# Shaping a minibinder for a phenylalanine–tRNA ligase domain

The target is the B5 domain of the phenylalanine–tRNA ligase beta subunit from Pongo abelii.

Target sequence: LAYRKEMVRADLINKKVGIRETPENLAKLLTRMYLKSEVIGDGNQIEIEIPPTRADIIHACDIVEDAAIAYGYSNIQM

Starting binder: SRLARAKRRFLAFLDYAEEKAEENAELRRFADPEFRRLLRRLADAIDDPGSSLEDVRRAADALLDLFERRARAGSPAGNFFYQALGLTYRFTF

Every structure and binding effect described here comes from computation, not measurement.

## Around the target's Y73

As long as it carries T to V at position 88 and F to N at position 91, the binder is predicted to fall far behind the starting design. Originally, T88 hydrogen-bonds to the target's Y73, and F91 lies against the target's E65, A68 and I69. Without that hydroxyl and that ring, the binder has no reliable placement. The starting design remains the template, the best design so far and the basis for the next variant.

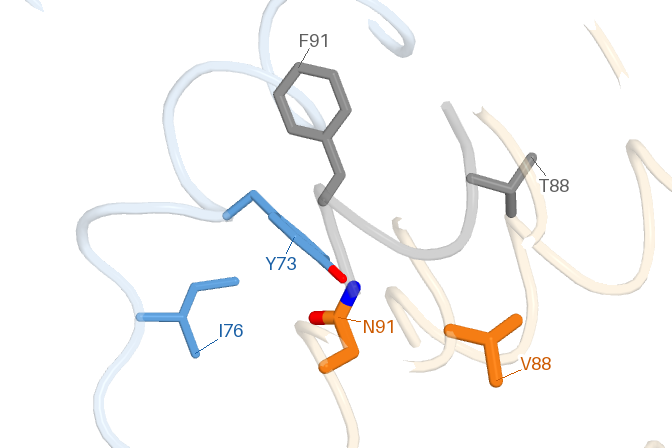
T to V at position 88 and F to N at position 91 near target Y73 and I76, with the old binder overlaid on the new pose, old side chains gray, new ones orange and target residues blue. Each close-up shows one of several predicted models, with close polar atoms joined by dashes; some don't hold up in repeat predictions, and the text doesn't count them.

With D to V at position 15 and Y to E at position 16, predicted engagement with the target fades sharply. In the template, D15 hydrogen-bonds to the target's Y34, while Y16 rests on the target's Y73 and bonds to its backbone. Valine cannot replace the first interaction, and glutamate offers no ring for the second, which may be why no convincing complex emerges.

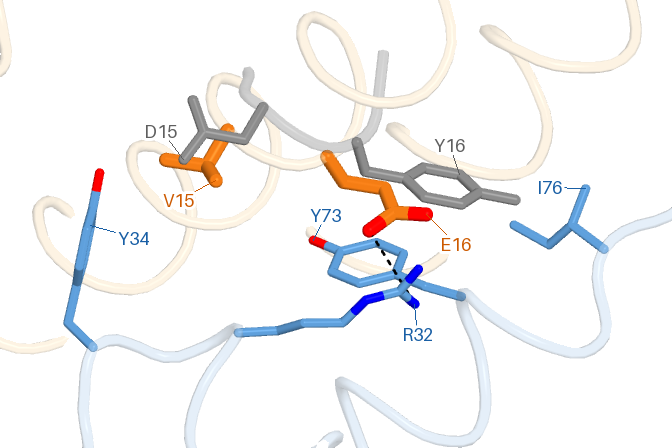
D to V at position 15 and Y to E at position 16, with target R32, Y34 and Y73.

Relative to the template, combining A to N at position 4, P to I at position 76, A to F at position 84 and F to K at position 91 seems to strongly disfavor the modelled complex. A large ring replaces the alanine beside the target's Y73, and a charge replaces the ring on the target's I69. Either could disturb the fit, but the pose is too uncertain to tell.

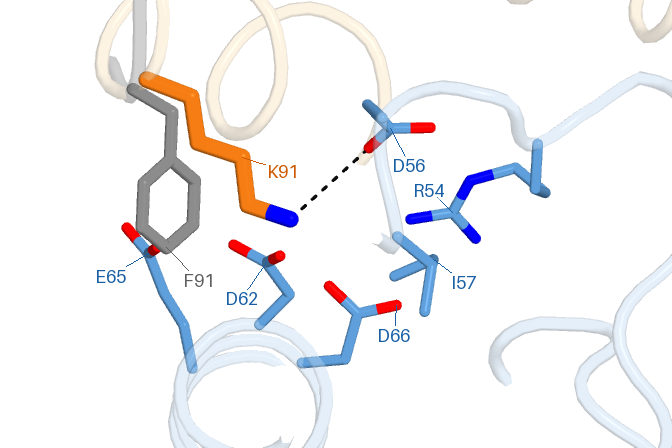
F to K at position 91 with target D62, E65 and D66, the old binder overlaid on the new pose.

With Y to F at position 16 and I to V at position 46 installed, the design is expected to prove a superior binder. F16 stays against the target's Y73 without the backbone hydrogen bond, and the binder's F80 gains contact with the target's Q77. The ring appears to matter more than the hydroxyl, although V46, with no lasting target contact, could help indirectly. Both mutations enter the template.

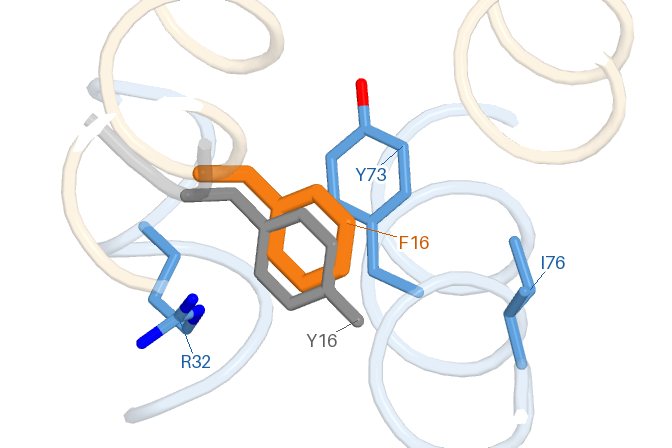
Y to F at position 16, with target R32, Y73 and I76.

## The target's Y34 and its neighboring loops

Once R to Y at position 8, L to K at position 11, Q to R at position 83 and L to F at position 85 are made, the binder is predicted to grip slightly more tightly. Position 8 gives up a salt bridge to the target's D66 and a hydrogen bond to its M33 backbone, instead laying a ring against its Y34, P51 and R54. The binder's S1 and A4 now meet the target's T53, and the binder's R5 moves from the target's D62 to its R54.

K11 keeps contact with the target's Y34, R83 adds a hydrogen bond to the target's Q77 backbone, and F85 makes no consistent contact. The small gain belongs to the group, and all four mutations carry forward.

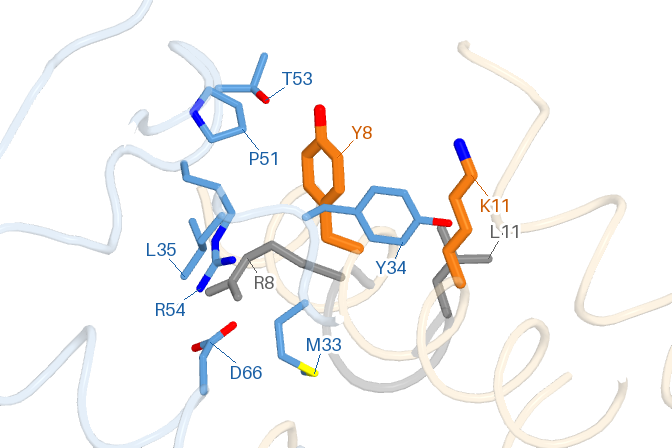
R to Y at position 8 and L to K at position 11, with target Y34, P51, R54 and D66.

## Along the binder's fifth helix

As long as F to Y at position 16 and F to N at position 91 are included, the binder is expected to underperform the template. Y16 recovers its bond to the target's Y73 backbone, while the smaller N91 keeps the target's I69 but loses its E65 and A68. The restored hydrogen bond is evidently not enough to make the pair worthwhile.

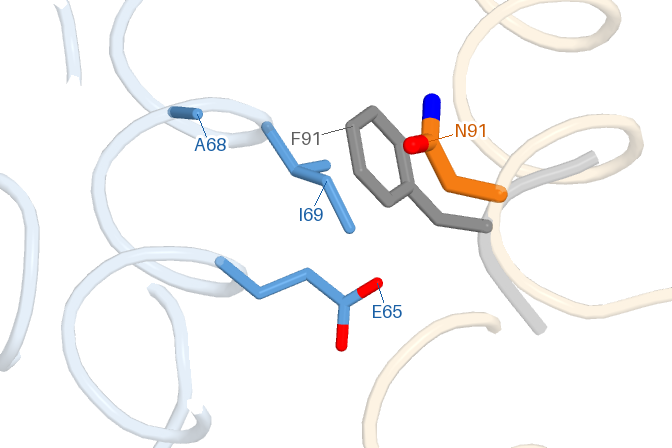
F to N at position 91, with target E65, A68 and I69.

For the variant with F to Y at position 80 and R to I at position 83, computed engagement fades. Y80 gains a hydrogen bond to the target's Y73 backbone, and both new residues still touch the target's I76. However, both lose the target's Q77, and isoleucine's side chain cannot donate the hydrogen bond that arginine supplies there. That loss may outweigh the gain.

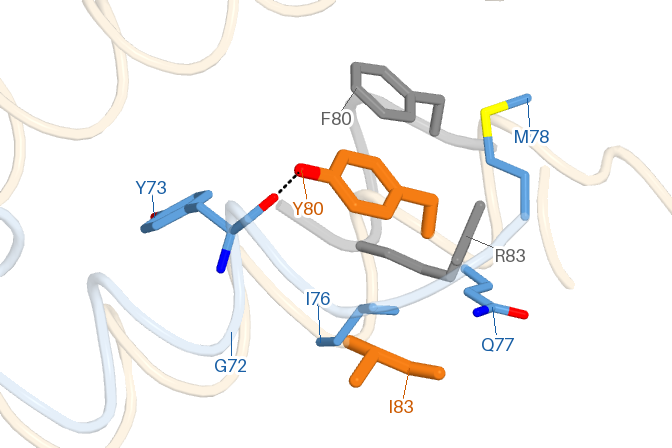
F to Y at position 80 and R to I at position 83, with target Y73, I76, Q77 and M78.

Relative to the template, T to V at position 88 with F to N at position 91 seems to favor complex formation in the prediction. V88 trades a hydrogen bond to the target's Y73 for nonpolar contact with it. N91 touches only the target's I69, and the binder's R9 settles against the target's E65. Both mutations join the template.

This same pair fares very badly in the starting design, so its effect depends on the mutations adopted since. N91 also loses when paired with Y16, which suggests that its partners matter more than the asparagine itself.

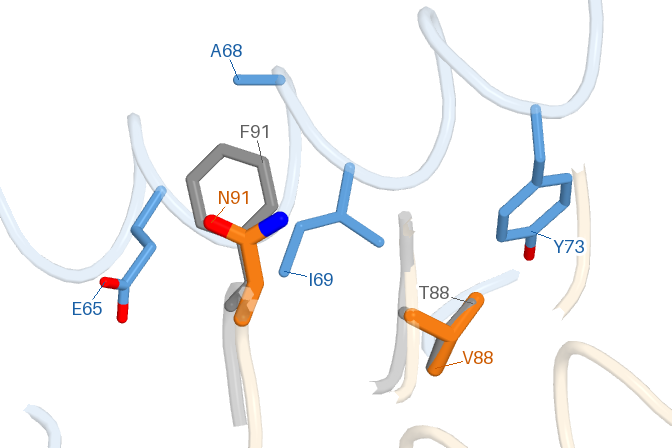
T to V at position 88 and F to N at position 91, with target E65, A68, I69 and Y73.

## The binder's N-terminal end

With S to D at position 1, D to Y at position 15, E to Q at position 26 and A to W at position 84, the design is predicted to be a far inferior binder. In the template, S1, D15 and E26 meet the target's T53, Y34 and M78 respectively, while A84 only grazes the target. Tryptophan may not fit there, but without a dependable pose the cause stays open.

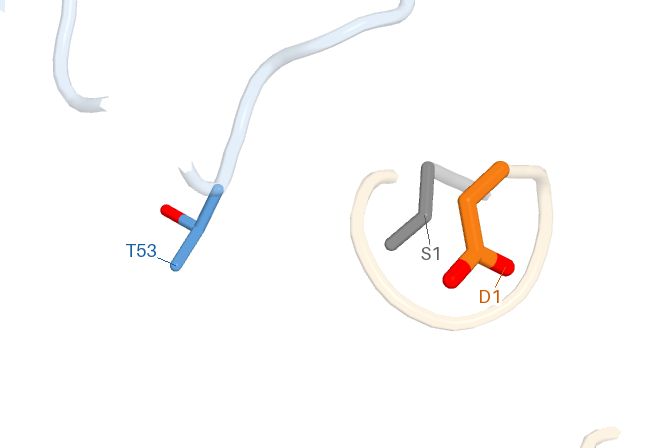
S to D at position 1, with target T53.

Once Y to R at position 8 and F to Y at position 16 restore the original residues, the modelled grip is far looser. R8 regains its salt bridge to the target's D66 but leaves its P51 and R54, and the binder's K7 ends up near that positively charged R54. Y16 touches the target's Y73 without a hydrogen bond. Lost ring packing and charge repulsion are plausible costs.

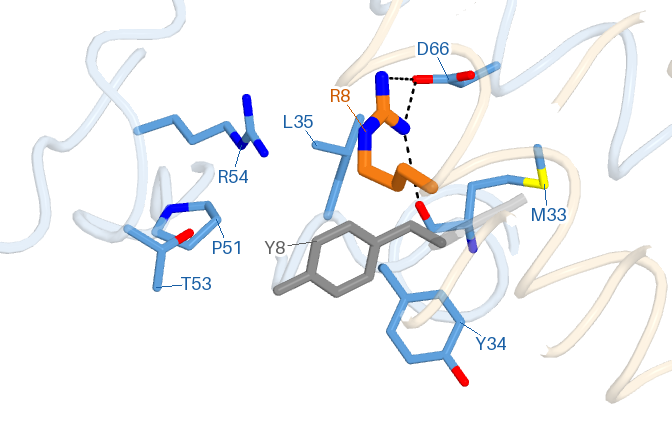
Y to R at position 8, with target Y34, P51, R54 and D66.

## Behind the contact surface

As long as P to G at position 33 and R to Q at position 40 are present, the binder is predicted to trail the template. Both sit in the third helix and have no regular contact with the target, before or after. Contacts shift near the binder's N-terminus, but they do not clearly explain the decline.

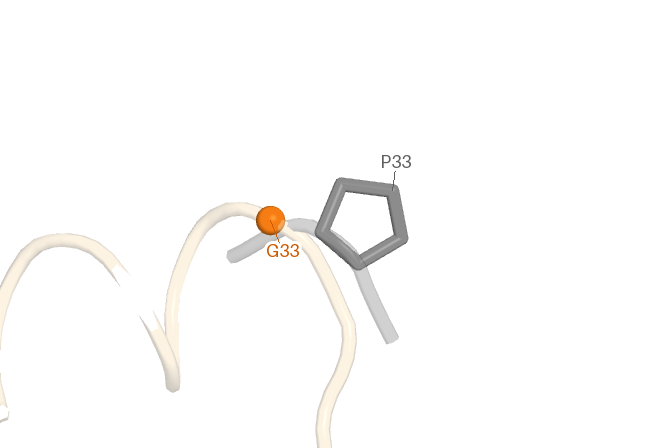
P to G at position 33, with no target residue close enough to show.

With A to V at position 60 and G to S at position 86, predicted engagement remains about steady, and the template is kept. Neither position holds on to the target. The binder's S1 and A4 release the target's T53 while the binder's Y8 picks it up, suggesting that this edge can rearrange at little cost.

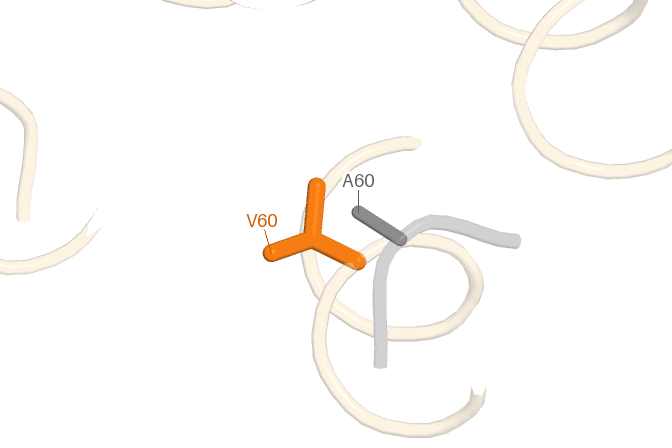
A to V at position 60, with no target residue within drawing range.

## Where the first and fifth helices meet the target

Relative to the template, S to Y at position 1 with A to M at position 84 seems to strongly disfavor the computed complex. Y1 leaves the target's T53 backbone for its A55 and D56. M84 reaches the target's Y73, while the binder's R9 loses the target's M33. Extra bulk at position 84 may disturb neighboring contacts even as it makes its own.

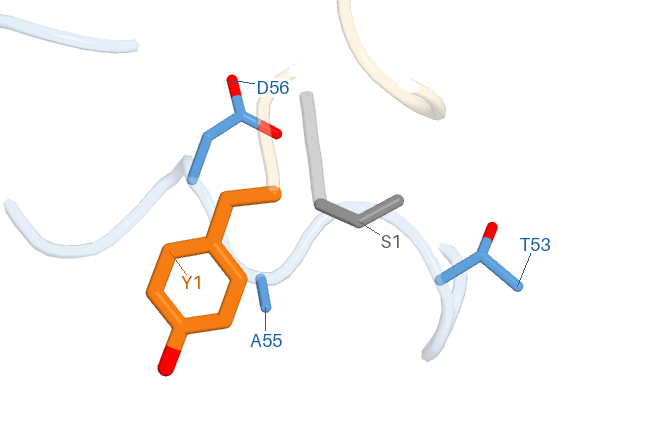
S to Y at position 1, with target T53, A55 and D56.

With R to F at position 9 and A to W at position 84 installed, expect a far inferior binder, one with no well-defined predicted pose. The template's R9 lies along the target's M33 and I69 and forms salt bridges with its E65 and D66. Phenylalanine offers nonpolar surface but nothing for those acids, and tryptophan may add crowding.

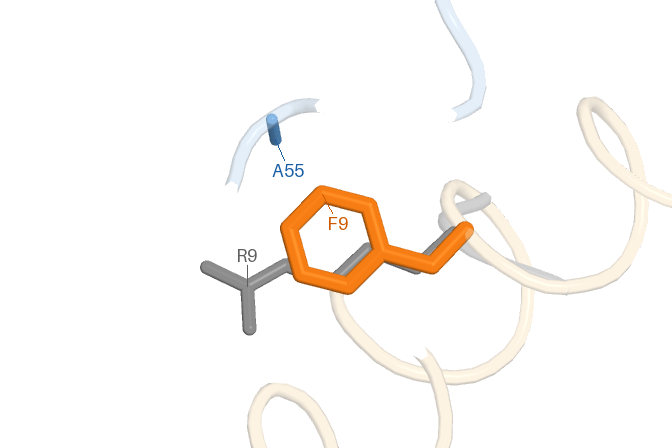
R to F at position 9 with target A55, the old binder overlaid on the new pose.

Once Y to Q at position 8, K to F at position 11, L to Y at position 27 and R to L at position 83 are made, the binder is predicted to grip far more loosely. These mutations remove the ring against the target's P51 and the hydrogen-bond donor for its Q77, and alter the side chains meeting its Y34 and M78. The binder cannot be placed with confidence, and no single mutation can be blamed.

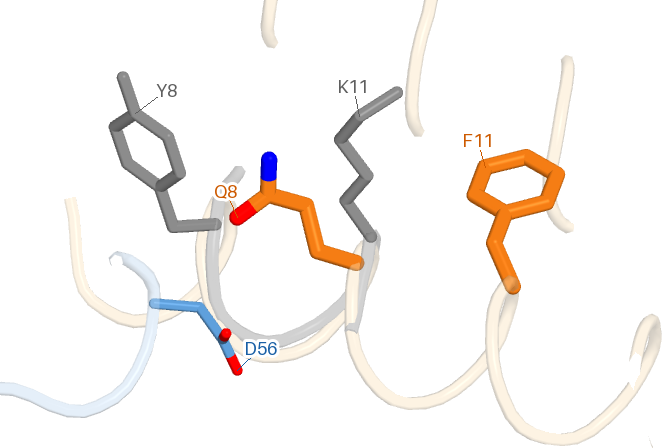
Y to Q at position 8 and K to F at position 11 with target D56, the old binder overlaid on the new pose.

As long as it includes K to G at position 11, D to R at position 15, R to Q at position 83 and N to R at position 91, the binder is expected to greatly underperform the template. R91 gains a salt bridge to the target's E65, but positions 15 and 83 lose their hydrogen bonds to the target's Y34 and Q77. G11 bonds to that Y34 through its backbone, though glycine may also loosen the helix.

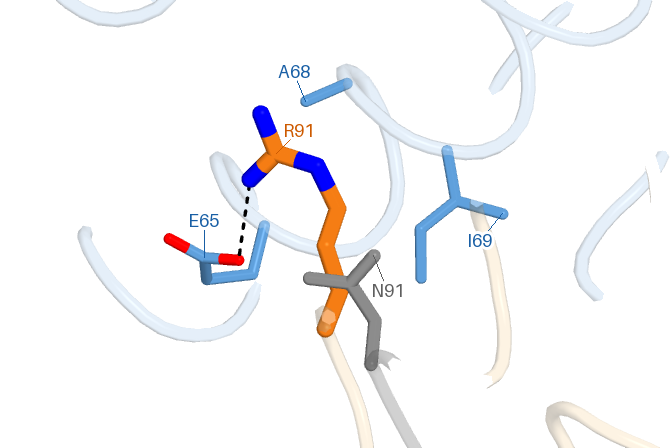
N to R at position 91, with target E65, A68 and I69.

For the variant with S to Y at position 1, A to S at position 4, A to M at position 12 and F to W at position 16, modelled engagement drops steeply. Y1 and S4 reach the target's D56, and M12 and W16 both touch its R32 and Y73. Meanwhile, the binder's Y8 and R9 lose the target's P51 and M33 respectively. The larger side chains may be pushing established contacts apart.

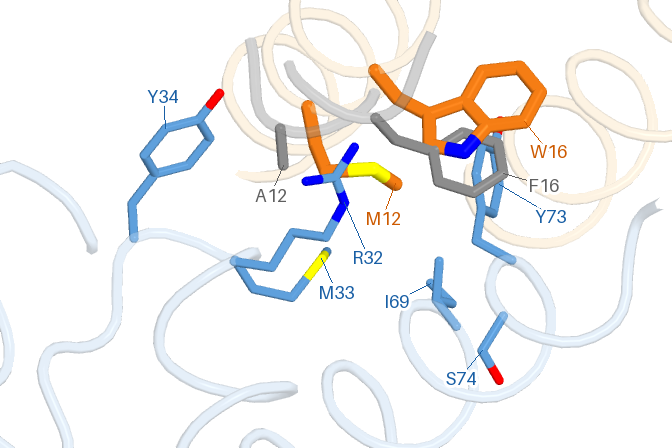
A to M at position 12 and F to W at position 16, with target R32, M33, Y34 and Y73.

Relative to the template, Y to R at position 8, R to H at position 9, Y to F at position 82 and V to T at position 88 are together predicted to strongly disfavor binding. No trustworthy pose results. Position 82 has no stable target contact in the template, but the other mutations undo adopted packing residues and replace the arginine serving the target's E65 and D66.

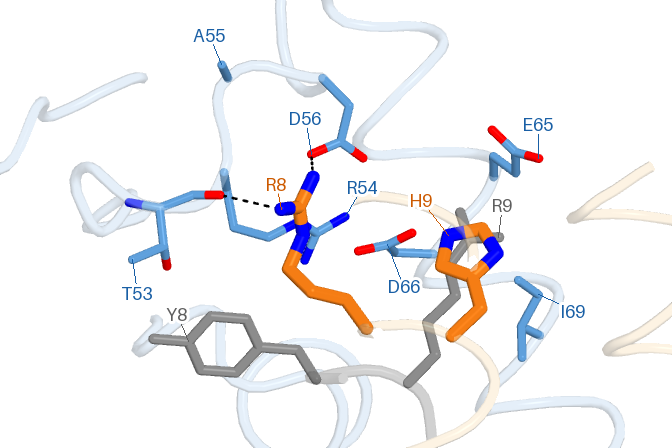
Y to R at position 8 and R to H at position 9, with target R54, E65, D66 and I69.

With R to H at position 9 and E to Y at position 19 in place, the design is computed to be a much poorer binder. H9 still touches the target's M33 and hydrogen-bonds to its D66, but this shorter, mostly neutral residue forms no salt bridges. Y19 loses the salt bridge to the target's R32 and finds no replacement. Lost charge pairing is a likely explanation, though the mutations are not separated.

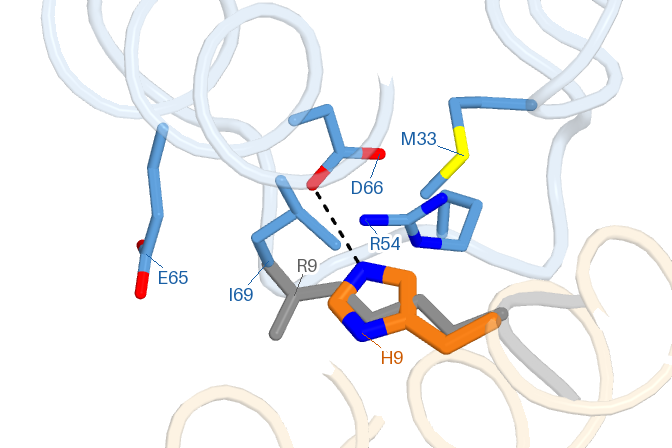
R to H at position 9, with target M33, E65, D66 and I69.

## The whole interface

The best design overall is the template that adopts V88 and N91, on top of F16, V46, Y8, K11, R83 and F85. It is predicted to bind far better than the starting design, with a confidently modelled interface.

Final binder: SRLARAKYRFKAFLDFAEEKAEENAELRRFADPEFRRLLRRLADAVDDPGSSLEDVRRAADALLDLFERRARAGSPAGNFFYRAFGLVYRNTF

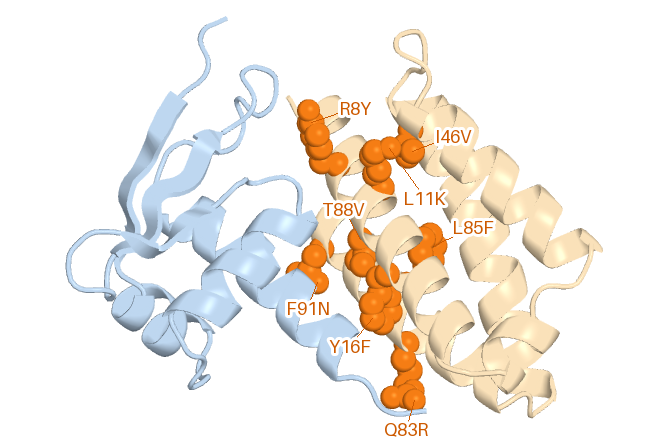
The final complex, with the target pale blue, the binder pale orange and side chains that differ from the start as orange spheres.

Because mutations always arrive in groups, preferences at single positions are inferences. On the first helix, the predictions favor a tyrosine at position 8 against the target's Y34, P51 and R54, and a phenylalanine at position 16 against its Y73. They also favor keeping the polar partners: arginine at position 9 for the target's E65 and D66, aspartate at position 15 for its Y34, and glutamate at position 19 for its R32.

On the fifth helix, they favor nonpolar F80, L87 and V88 along the target's stretch from I69 to M78, with R83 reaching the target's Q77 backbone. V88 and N91 help as a pair only in the already modified binder.

The predictions argue against enlarging the small residues at positions 1, 12 and 84, replacing the binder's R9, or giving up the ring at position 8. Extra contacts alone are a poor guide, since several variants gain hydrogen bonds or salt bridges and are still predicted to bind more weakly.